# Nanobody design review: a tick secreted protein

The target is a putative secreted protein from Ixodidae, possibly a single domain of it.

Target sequence: MRRQRLSLHLLLLNFLTEHLDGEVQKCKELLPDLSGKKDKVAAVGLRYGLRCAREVDPDISIPDIRERRCKTNDPQDFPRKFYQCWNRLLDTDELLTRVGFSGEELESFRAAAKCVNNVIEKTFDEQ

Starting nanobody, numbered sequentially rather than by an antibody scheme: QVQLQESGGGLVQAGGSLRLSCAASGSLSSGTILDWDRQAPGKQRELVATIYDPEFIIYADSVKGRFTISRDNAKNTVYLQMNSLKPEDTAVYYCNADVYRAGRGHVDYWGQGTQVTVSS

Predicted structure:
């Protein structure tokens, strides 16, 4: 169970279920078909999840990442910073192609991540 | 600076086994993500296996059940046990360490690679 808790799919979806369901569902529609790709998703989620979380809190644990990415009143602004980092990595890093996603799938991930980031930024501006 | 040196590659008959080793020049923290990647001629480099700690091990579908990644922190070494080798496993195998450094974030280090050739 713990070996697959930190996947790209789980990281993106779990944040959005608590506060932003309607707008987030639209972002999920931009994801590529992930059937049969759970190991690739897990590899990306592990790398980007840890990288982006540690930019905010160097000592963060994996359970804390799962909790704080949904915490809109986090004192370190974790959700906004976390997903901004995800967007940056998807634009600049080669991990998705390295694990075997196509260029078209990569563009879909970028579109979904940008969609999520826009929803988060709107939420934080209205607070 | 971390230097990674792979060893254990070679020529082997289909159905055979090899054990790859990747030795690091310095201590690898528990926060380090360790990978084996491979690159066959004319193909993109692909992820073969990842280990973060004993609880986070991920394999490519093509090697599941045949390959095992492990680490020995006392020796600063990551291993890839490759069993039931197939000709399509022929590639240069690379070790990668994603090392976390406070203030700098994650920094990738790559070995130079070790050739694995599986004859039919």
């Amino acid at each position: 169970m713990r070996r697959q808790r930190l996947s790209l799919h789980l990281l993106l979806l779990n944040f959005l279920t608590e506060h932003l369901d309607g707008e987030v569902q639209k972002c999920k529609e931009l994801l590529p078909d992930l059937s049969g790709k759970k190991d690739k998703v897990a590899a990306v989620g592990l790398r980007y999840g840890l990288r982006c979380a540690r930019e905010v809190d160097p000592d963060i644990s994996i359970p804390d990442i799962r909790e704080r990415r949904c915490k809109t009143n986090d004192p370190q602004d974790f959700p906004r910073k976390f997903y901004q980092c995800w967007n940056r990595l998807l634009d600049t890093d080669e991990l998705l192609t390295r694990v075997g996603f196509s260029g078209e799938e990569l563009e879909s991930f970028r579109a979904a991540a940008k969609c999520v980031n826009n929803v988060i930024e709107k939420t934080f501006d209205e607070q | 600076q971390v230097q990674l040196q792979e060893s254990g590659g070679g020529l082997v008959q289909a159905g055979g086994s090899l054990r790859l080793s990747c030795a690091a020049s310095g201590s690898l923290s528990s926060g380090t993500i360790l990978d084996w990647d491979r690159q066959a001629p004319g193909k993109q480099r692909e992820l073969v296996a990842t280990i973060y700690d004993p609880e986070f091990i991920i394999y490519a579908d093509s090697v599941k059940g045949r390959f095992t990644i492990s680490r020995d922190n006392a020796k600063n070494t990551v291993y890839l046990q490759m069993n039931s080798l197939k000709p399509e496993d022929t590639a240069v195998y690379y070790c990668n360490a994603d090392v976390y450094r406070a203030g700098r974030g994650h920094v990738d280090y790559w070995g130079q690679g070790t050739q694995v050739t599986v004859s039919s």

All structures and outcomes here are computed rather than measured, with each effect based on scoring a predicted interface.

## Design 1: G31D, Y52M, F56N, I58V

The binder's G31 and Y52 hydrogen-bond to target R54, and Y52 also lies against target L46, L50 and I62. Binder F56 touches target R3 and I62, while binder I58 meets target D39 and A42.

The four replacements leave the score about level, so the parent sequence stays. D31 gains a salt bridge to R54, but M52 keeps only L46 and I62. Gains and losses may cancel.

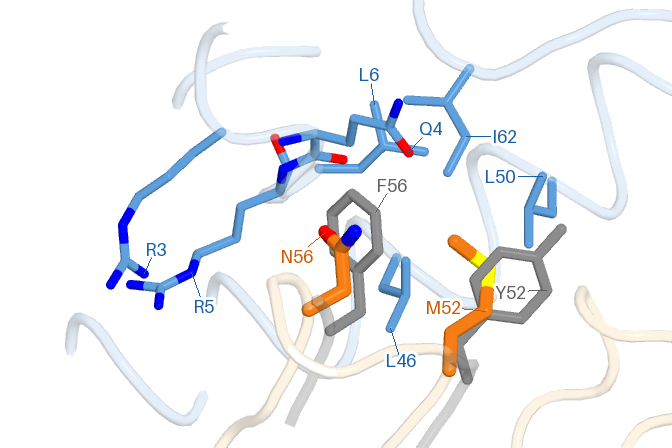
Y52M and F56N near target L46, L50 and I62, with old side chains gray, new ones orange and target residues blue. Each close-up shows one of several predicted models, with close polar atoms joined by dashes; some don't hold up in repeat predictions, and the text doesn't count them.

## Design 2: G31T, I33W, T50S, Y52H

Binder I33 rests on target L46, R47 and L50, and binder T50 grazes L46. G31 and Y52 supply hydrogen bonds to target R54.

The modelled interaction is essentially unchanged, and nothing is kept. W33 contacts L46 and R47, T31 meets R54, and H52 only brushes the target. The pose also shifts, obscuring individual effects.

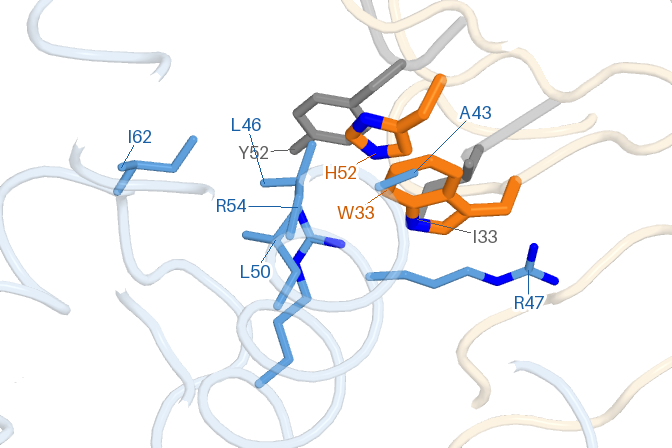
I33W and Y52H beside target L46, R47, L50 and R54.

## Design 3: Y52G

This replacement removes the binder side chain that spans target L46, L50, I62 and R54.

The design comes out far behind in the prediction and is dropped. The binder can no longer be placed reliably, suggesting that tyrosine anchors it by covering a hydrophobic patch.

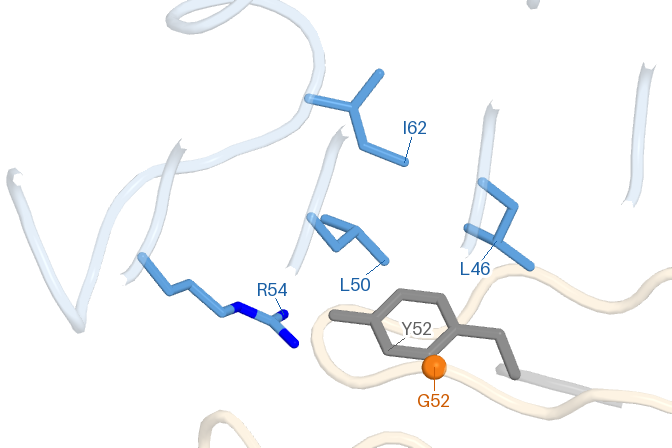
Y52G with target L46, L50, R54 and I62.

## Design 4: F56N

The binder's F56, which leans on target R3 and I62, becomes a smaller, polar asparagine.

The result is superior by the score and becomes the parent sequence. N56 settles against target L46, while binder I33 loses that contact. A compact residue may fit better here, though the contacts do not clearly explain the gain.

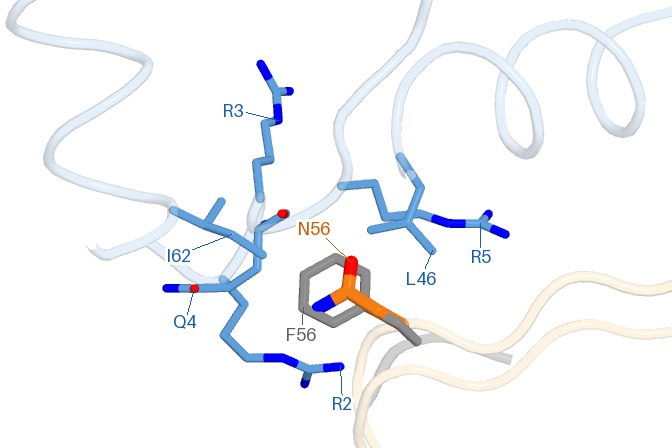
F56N near target R3, L46 and I62.

## Design 5: G31D, Y100F, A102R, G103S

In the parent sequence, the G31 backbone bonds to target R54 and Y100 touches target P58. Binder A102 and G103 have no lasting contacts.

The modelled interaction gets stronger, and all four replacements carry forward. D31 forms a salt bridge with R54, F100 contacts R54 and P58, and R102 touches P58 and pairs with target D59. S103 remains free. The two charge pairs plausibly help, but no replacement is isolated.

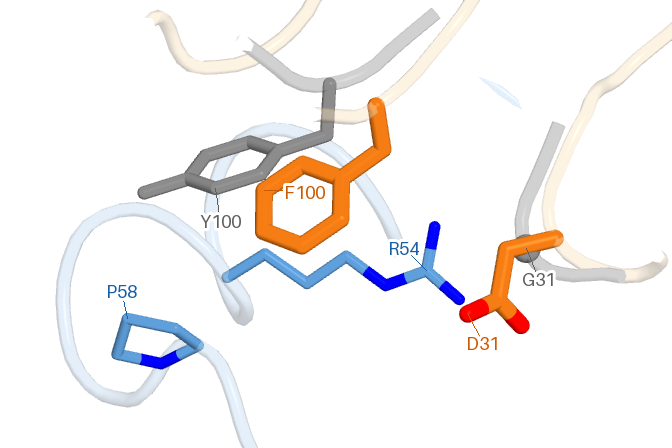
Y100F and G31D with target R54 and P58.

## Design 6: Y52D

Aspartate takes the place of the binder ring covering target L46, L50 and I62.

This design is far inferior by the score and is discarded. D52 pairs with target R3 instead, and binder N56 loses L46. A salt bridge apparently cannot make up for the lost hydrophobic packing.

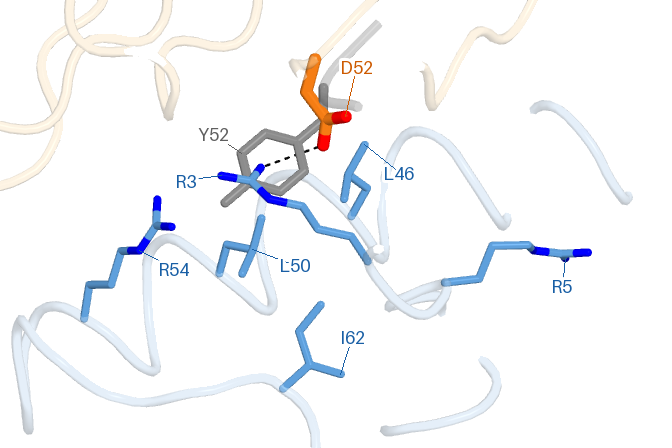
Y52D among target R3, L46, L50 and I62.

## Design 7: Y52V, N96D

Binder Y52 sits on the hydrophobic patch, while binder N96 only skims target R47 and R98.

The prediction puts this pair far behind the parent sequence. D96 makes a salt bridge to R98, but V52 retains only target L46 and L50. Valine's shorter reach is a likely cost, though D96 may contribute.

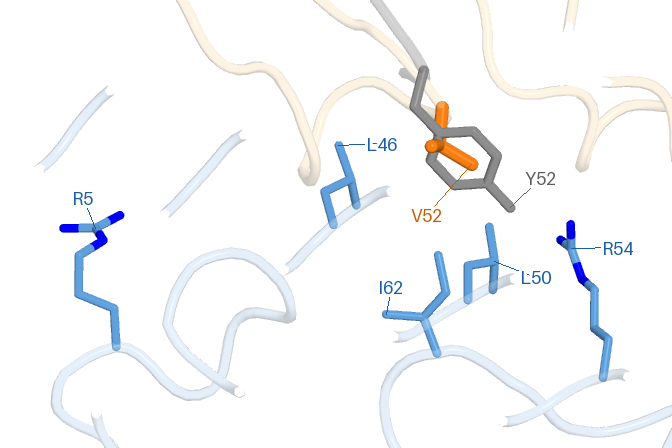
Y52V with target L46, L50, R54 and I62.

## Design 8: Y52N

A small amide replaces the binder tyrosine that covers the patch and bonds to target R54.

The modelled interaction gets weaker, so tyrosine stays. N52 scarcely reaches target L46 and L50, and binder D31 and N56 lose packing too. Asparagine is probably too short and polar to substitute.

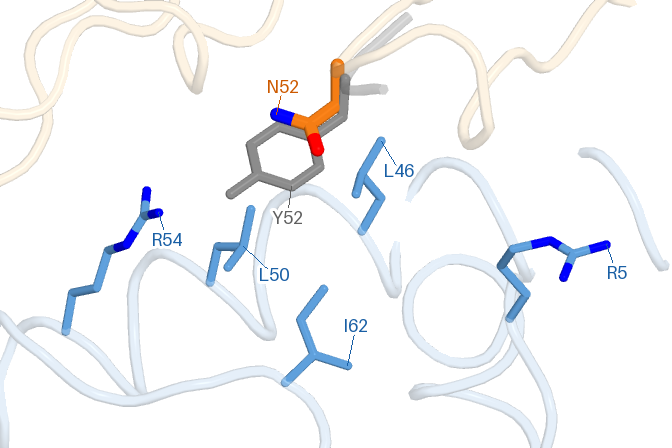
Y52N beside target L46, L50, R54 and I62.

## Design 9: I33F

Binder I33, now touching target R47 and L50, becomes a larger aromatic residue.

The design roughly ties in the prediction and is not adopted. F33 adds target L46, and new contacts appear elsewhere, but binder Y52 loses its hydrogen bond to target R54. The extra bulk seems to trade one contact for another.

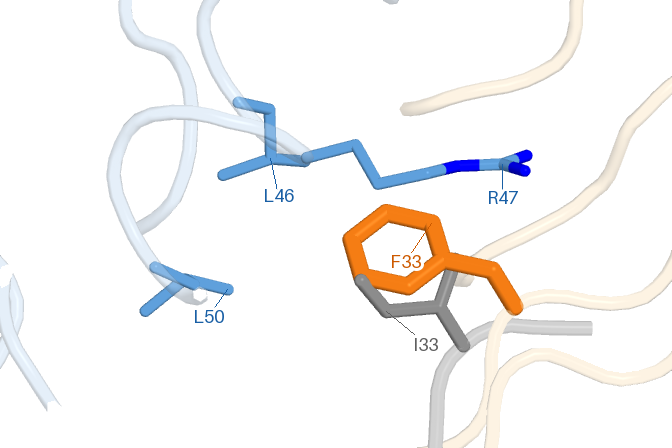
I33F with target L46, R47 and L50.

## Design 10: D35H, I58K

The binder's D35 forms salt bridges with target R47 and R98. Its I58 lies along target D39, A42, A43 and L46.

By the score, the design is inferior to the parent sequence. H35 loses both bridges and K58 keeps only A42, so lost charge pairing, lost packing or both could be responsible.

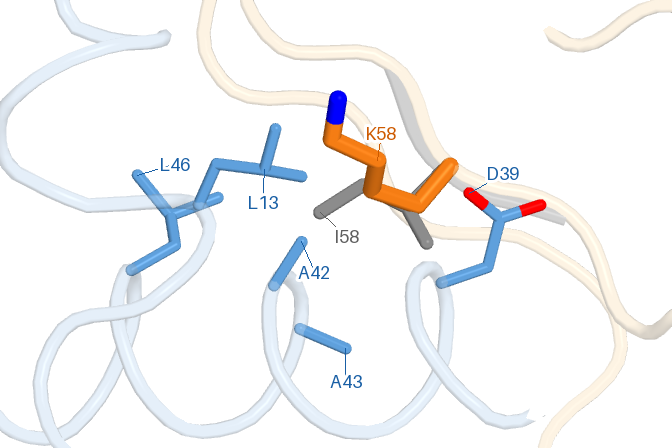
I58K near target D39, A42, A43 and L46.

## Design 11: E55K

This replacement reverses the charge of binder E55, which only grazes target R5.

The score hardly moves, and E55 stays. K55 makes only glancing contact with target R5, S7 and H9, so the position is probably too peripheral for its charge to matter.

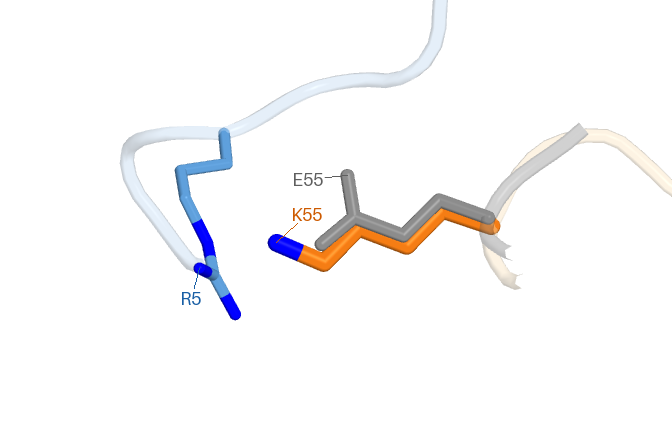
E55K beside target R5.

## Design 12: Y52V, R101S, S103G, D108E

Binder Y52 covers the patch, and binder D108 pairs with target R47 and R51. The binder's R101 and S103 have no stable partners.

The combination comes out behind in the prediction and is dropped. V52 again loses target I62 and R54, while E108 loses R51 and sits near the like charge of target D93. Either change could hurt; S101 and G103 remain unengaged.

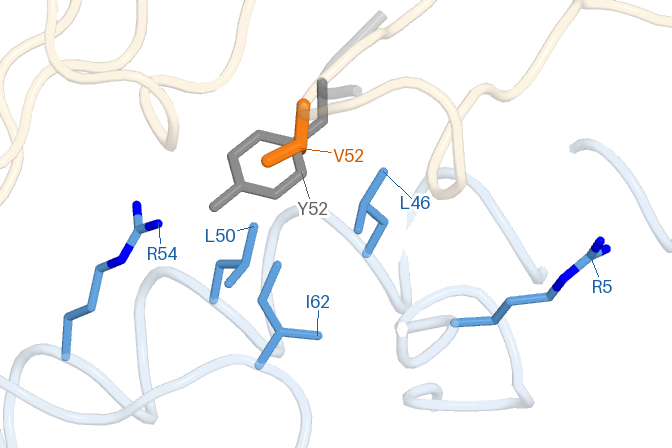
Y52V near target L46, L50, R54 and I62.

## Design 13: D31G, Y52S, I58L, N96R

In the binder, D31 pairs with target R54, Y52 and I58 both touch target L46, and N96 skims target R47 and R98.

The modelled interaction gets much weaker, and the parent sequence stands. G31 gives up the salt bridge, S52 hardly reaches L46, and L58 shifts toward target H9. R96 puts positive charge beside target R47 and R51, while binder D35 and D108 each lose a salt bridge. Repulsion probably compounds the lost packing.

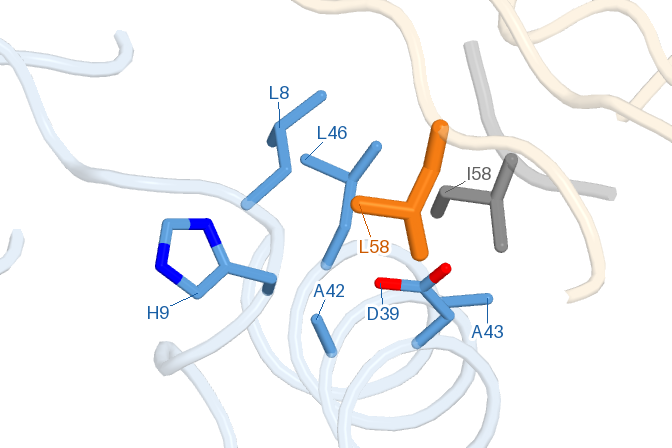
I58L among target H9, D39, A42, A43 and L46.

## Design 14: I33T, N56E, Y59L, D98S

Binder I33 contacts target R47 and L50, and binder N56 meets target L46. The binder's Y59 brushes target D39, and its D98 bridges target R47 and R51.

Far inferior by the score, this design is set aside. S98 loses both salt bridges and T33 loses L50, which likely outweighs a new bridge from E56 to target R5. L59 stays marginal.

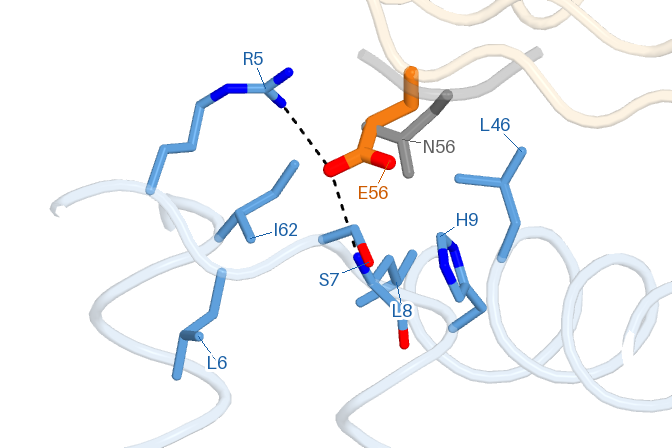
N56E near target R5 and L46.

## Design 15: H106Y, V107T

Binder H106 rests against target R51 and R54, while its neighbour V107 has no consistent contact.

The pair comes out ahead in the prediction and joins the parent sequence. Y106 keeps both contacts, reaches target L50 and hydrogen-bonds to R54, whereas T107 only grazes R51. Tyrosine's longer reach is a plausible explanation, but neither replacement is tested alone.

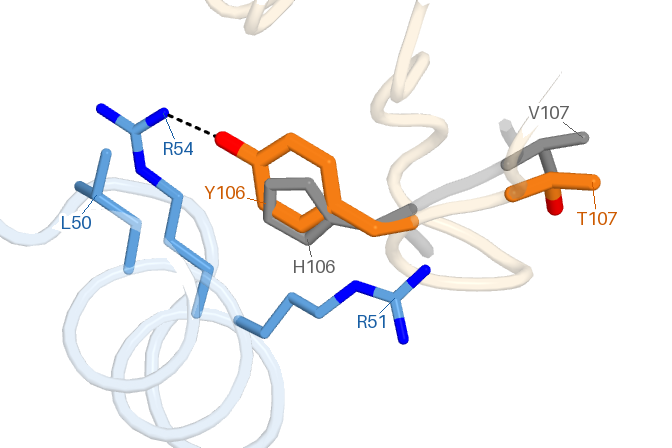
H106Y and V107T with target L50, R51 and R54.

## Design 16: D31W, T50I, N96Y, Y106R

On the binder, D31 pairs with target R54, T50 skims target L46, N96 now hydrogen-bonds to target R47, and Y106 covers target L50, R51 and R54.

These replacements make the modelled interaction much weaker, and none is kept. W31, I50 and Y96 all find contacts, but the salt bridges from binder positions 31 and 108 disappear. R106 lies against R51, where like charges probably repel.

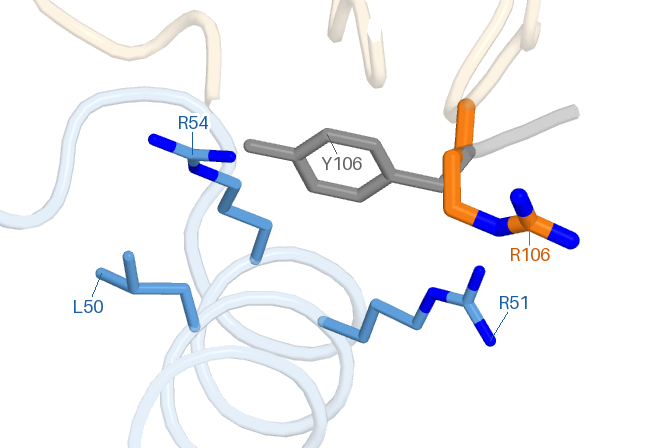
Y106R beside target L50, R51 and R54.

## Design 17: D35E, N96W, D98W, T107W

Binder D35, N96 and D98 converge on target R47, with D35 also bridging to target R98 and D98 to target R51. Binder T107 brushes R51.

The design is inferior by the score and is not retained. W96 and W98 lie against R47, E35 keeps only the R47 bridge, and W107 has no stable partner. Binder D37 and L47 also lose their bonds to R98. Aromatic bulk seems a poor exchange for this polar network.

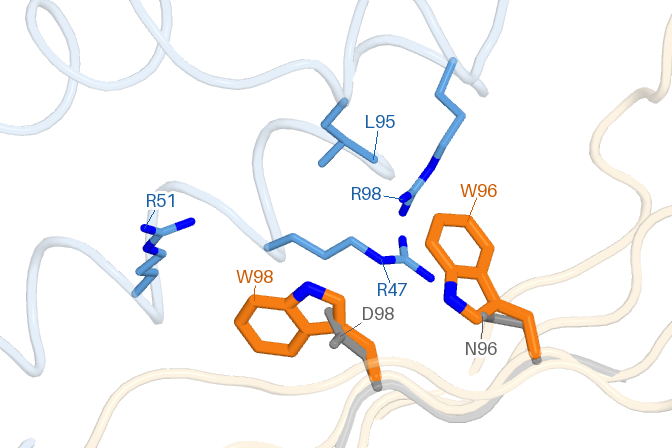
D98W and N96W near target R47, R51, L95 and R98, with the old binder overlaid on the new pose.

## What the predictions favor

Design 15 is the overall best, far superior to the start by the score, with a confidently predicted interface. It carries G31D, F56N, Y100F, A102R, G103S, H106Y and V107T.

Final sequence: QVQLQESGGGLVQAGGSLRLSCAASGSLSSDTILDWDRQAPGKQRELVATIYDPENIIYADSVKGRFTISRDNAKNTVYLQMNSLKPEDTAVYYCNADVFRRSRGYTDYWGQGTQVTVSS

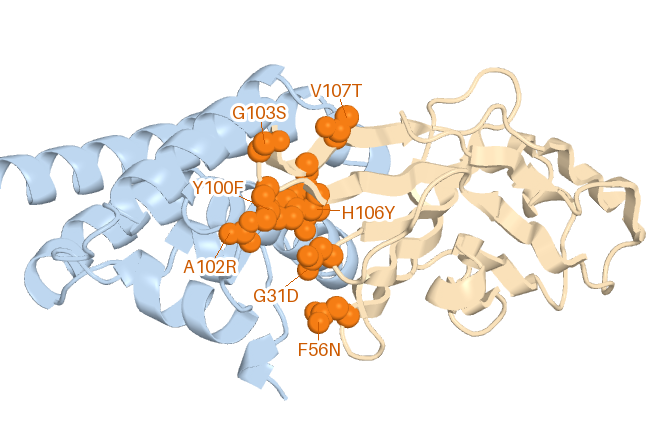
The final complex, with the target pale blue, the binder pale orange and side chains that differ from the start as orange spheres.

The predictions favor acidic residues facing the target's arginines: binder D35 and D37 at R98, D35, D98 and D108 around R47 and R51, and D31 at R54. Positive charge fits where binder R102 and K64 meet target D59 and D39, respectively.

They also favor tyrosine at binder positions 52 and 106, each touching target L50 and bonding to R54. Position 52 has the clearest evidence: every single replacement falls behind, and methionine and histidine hold level only alongside other changes. Binder I33, I58 and F100 supply nonpolar packing, and asparagine is preferred over phenylalanine at 56.

The changes to avoid are small side chains at binder position 52 and, judging from combined replacements, arginine at 96 or 106 and loss of the acids at 35 or 98.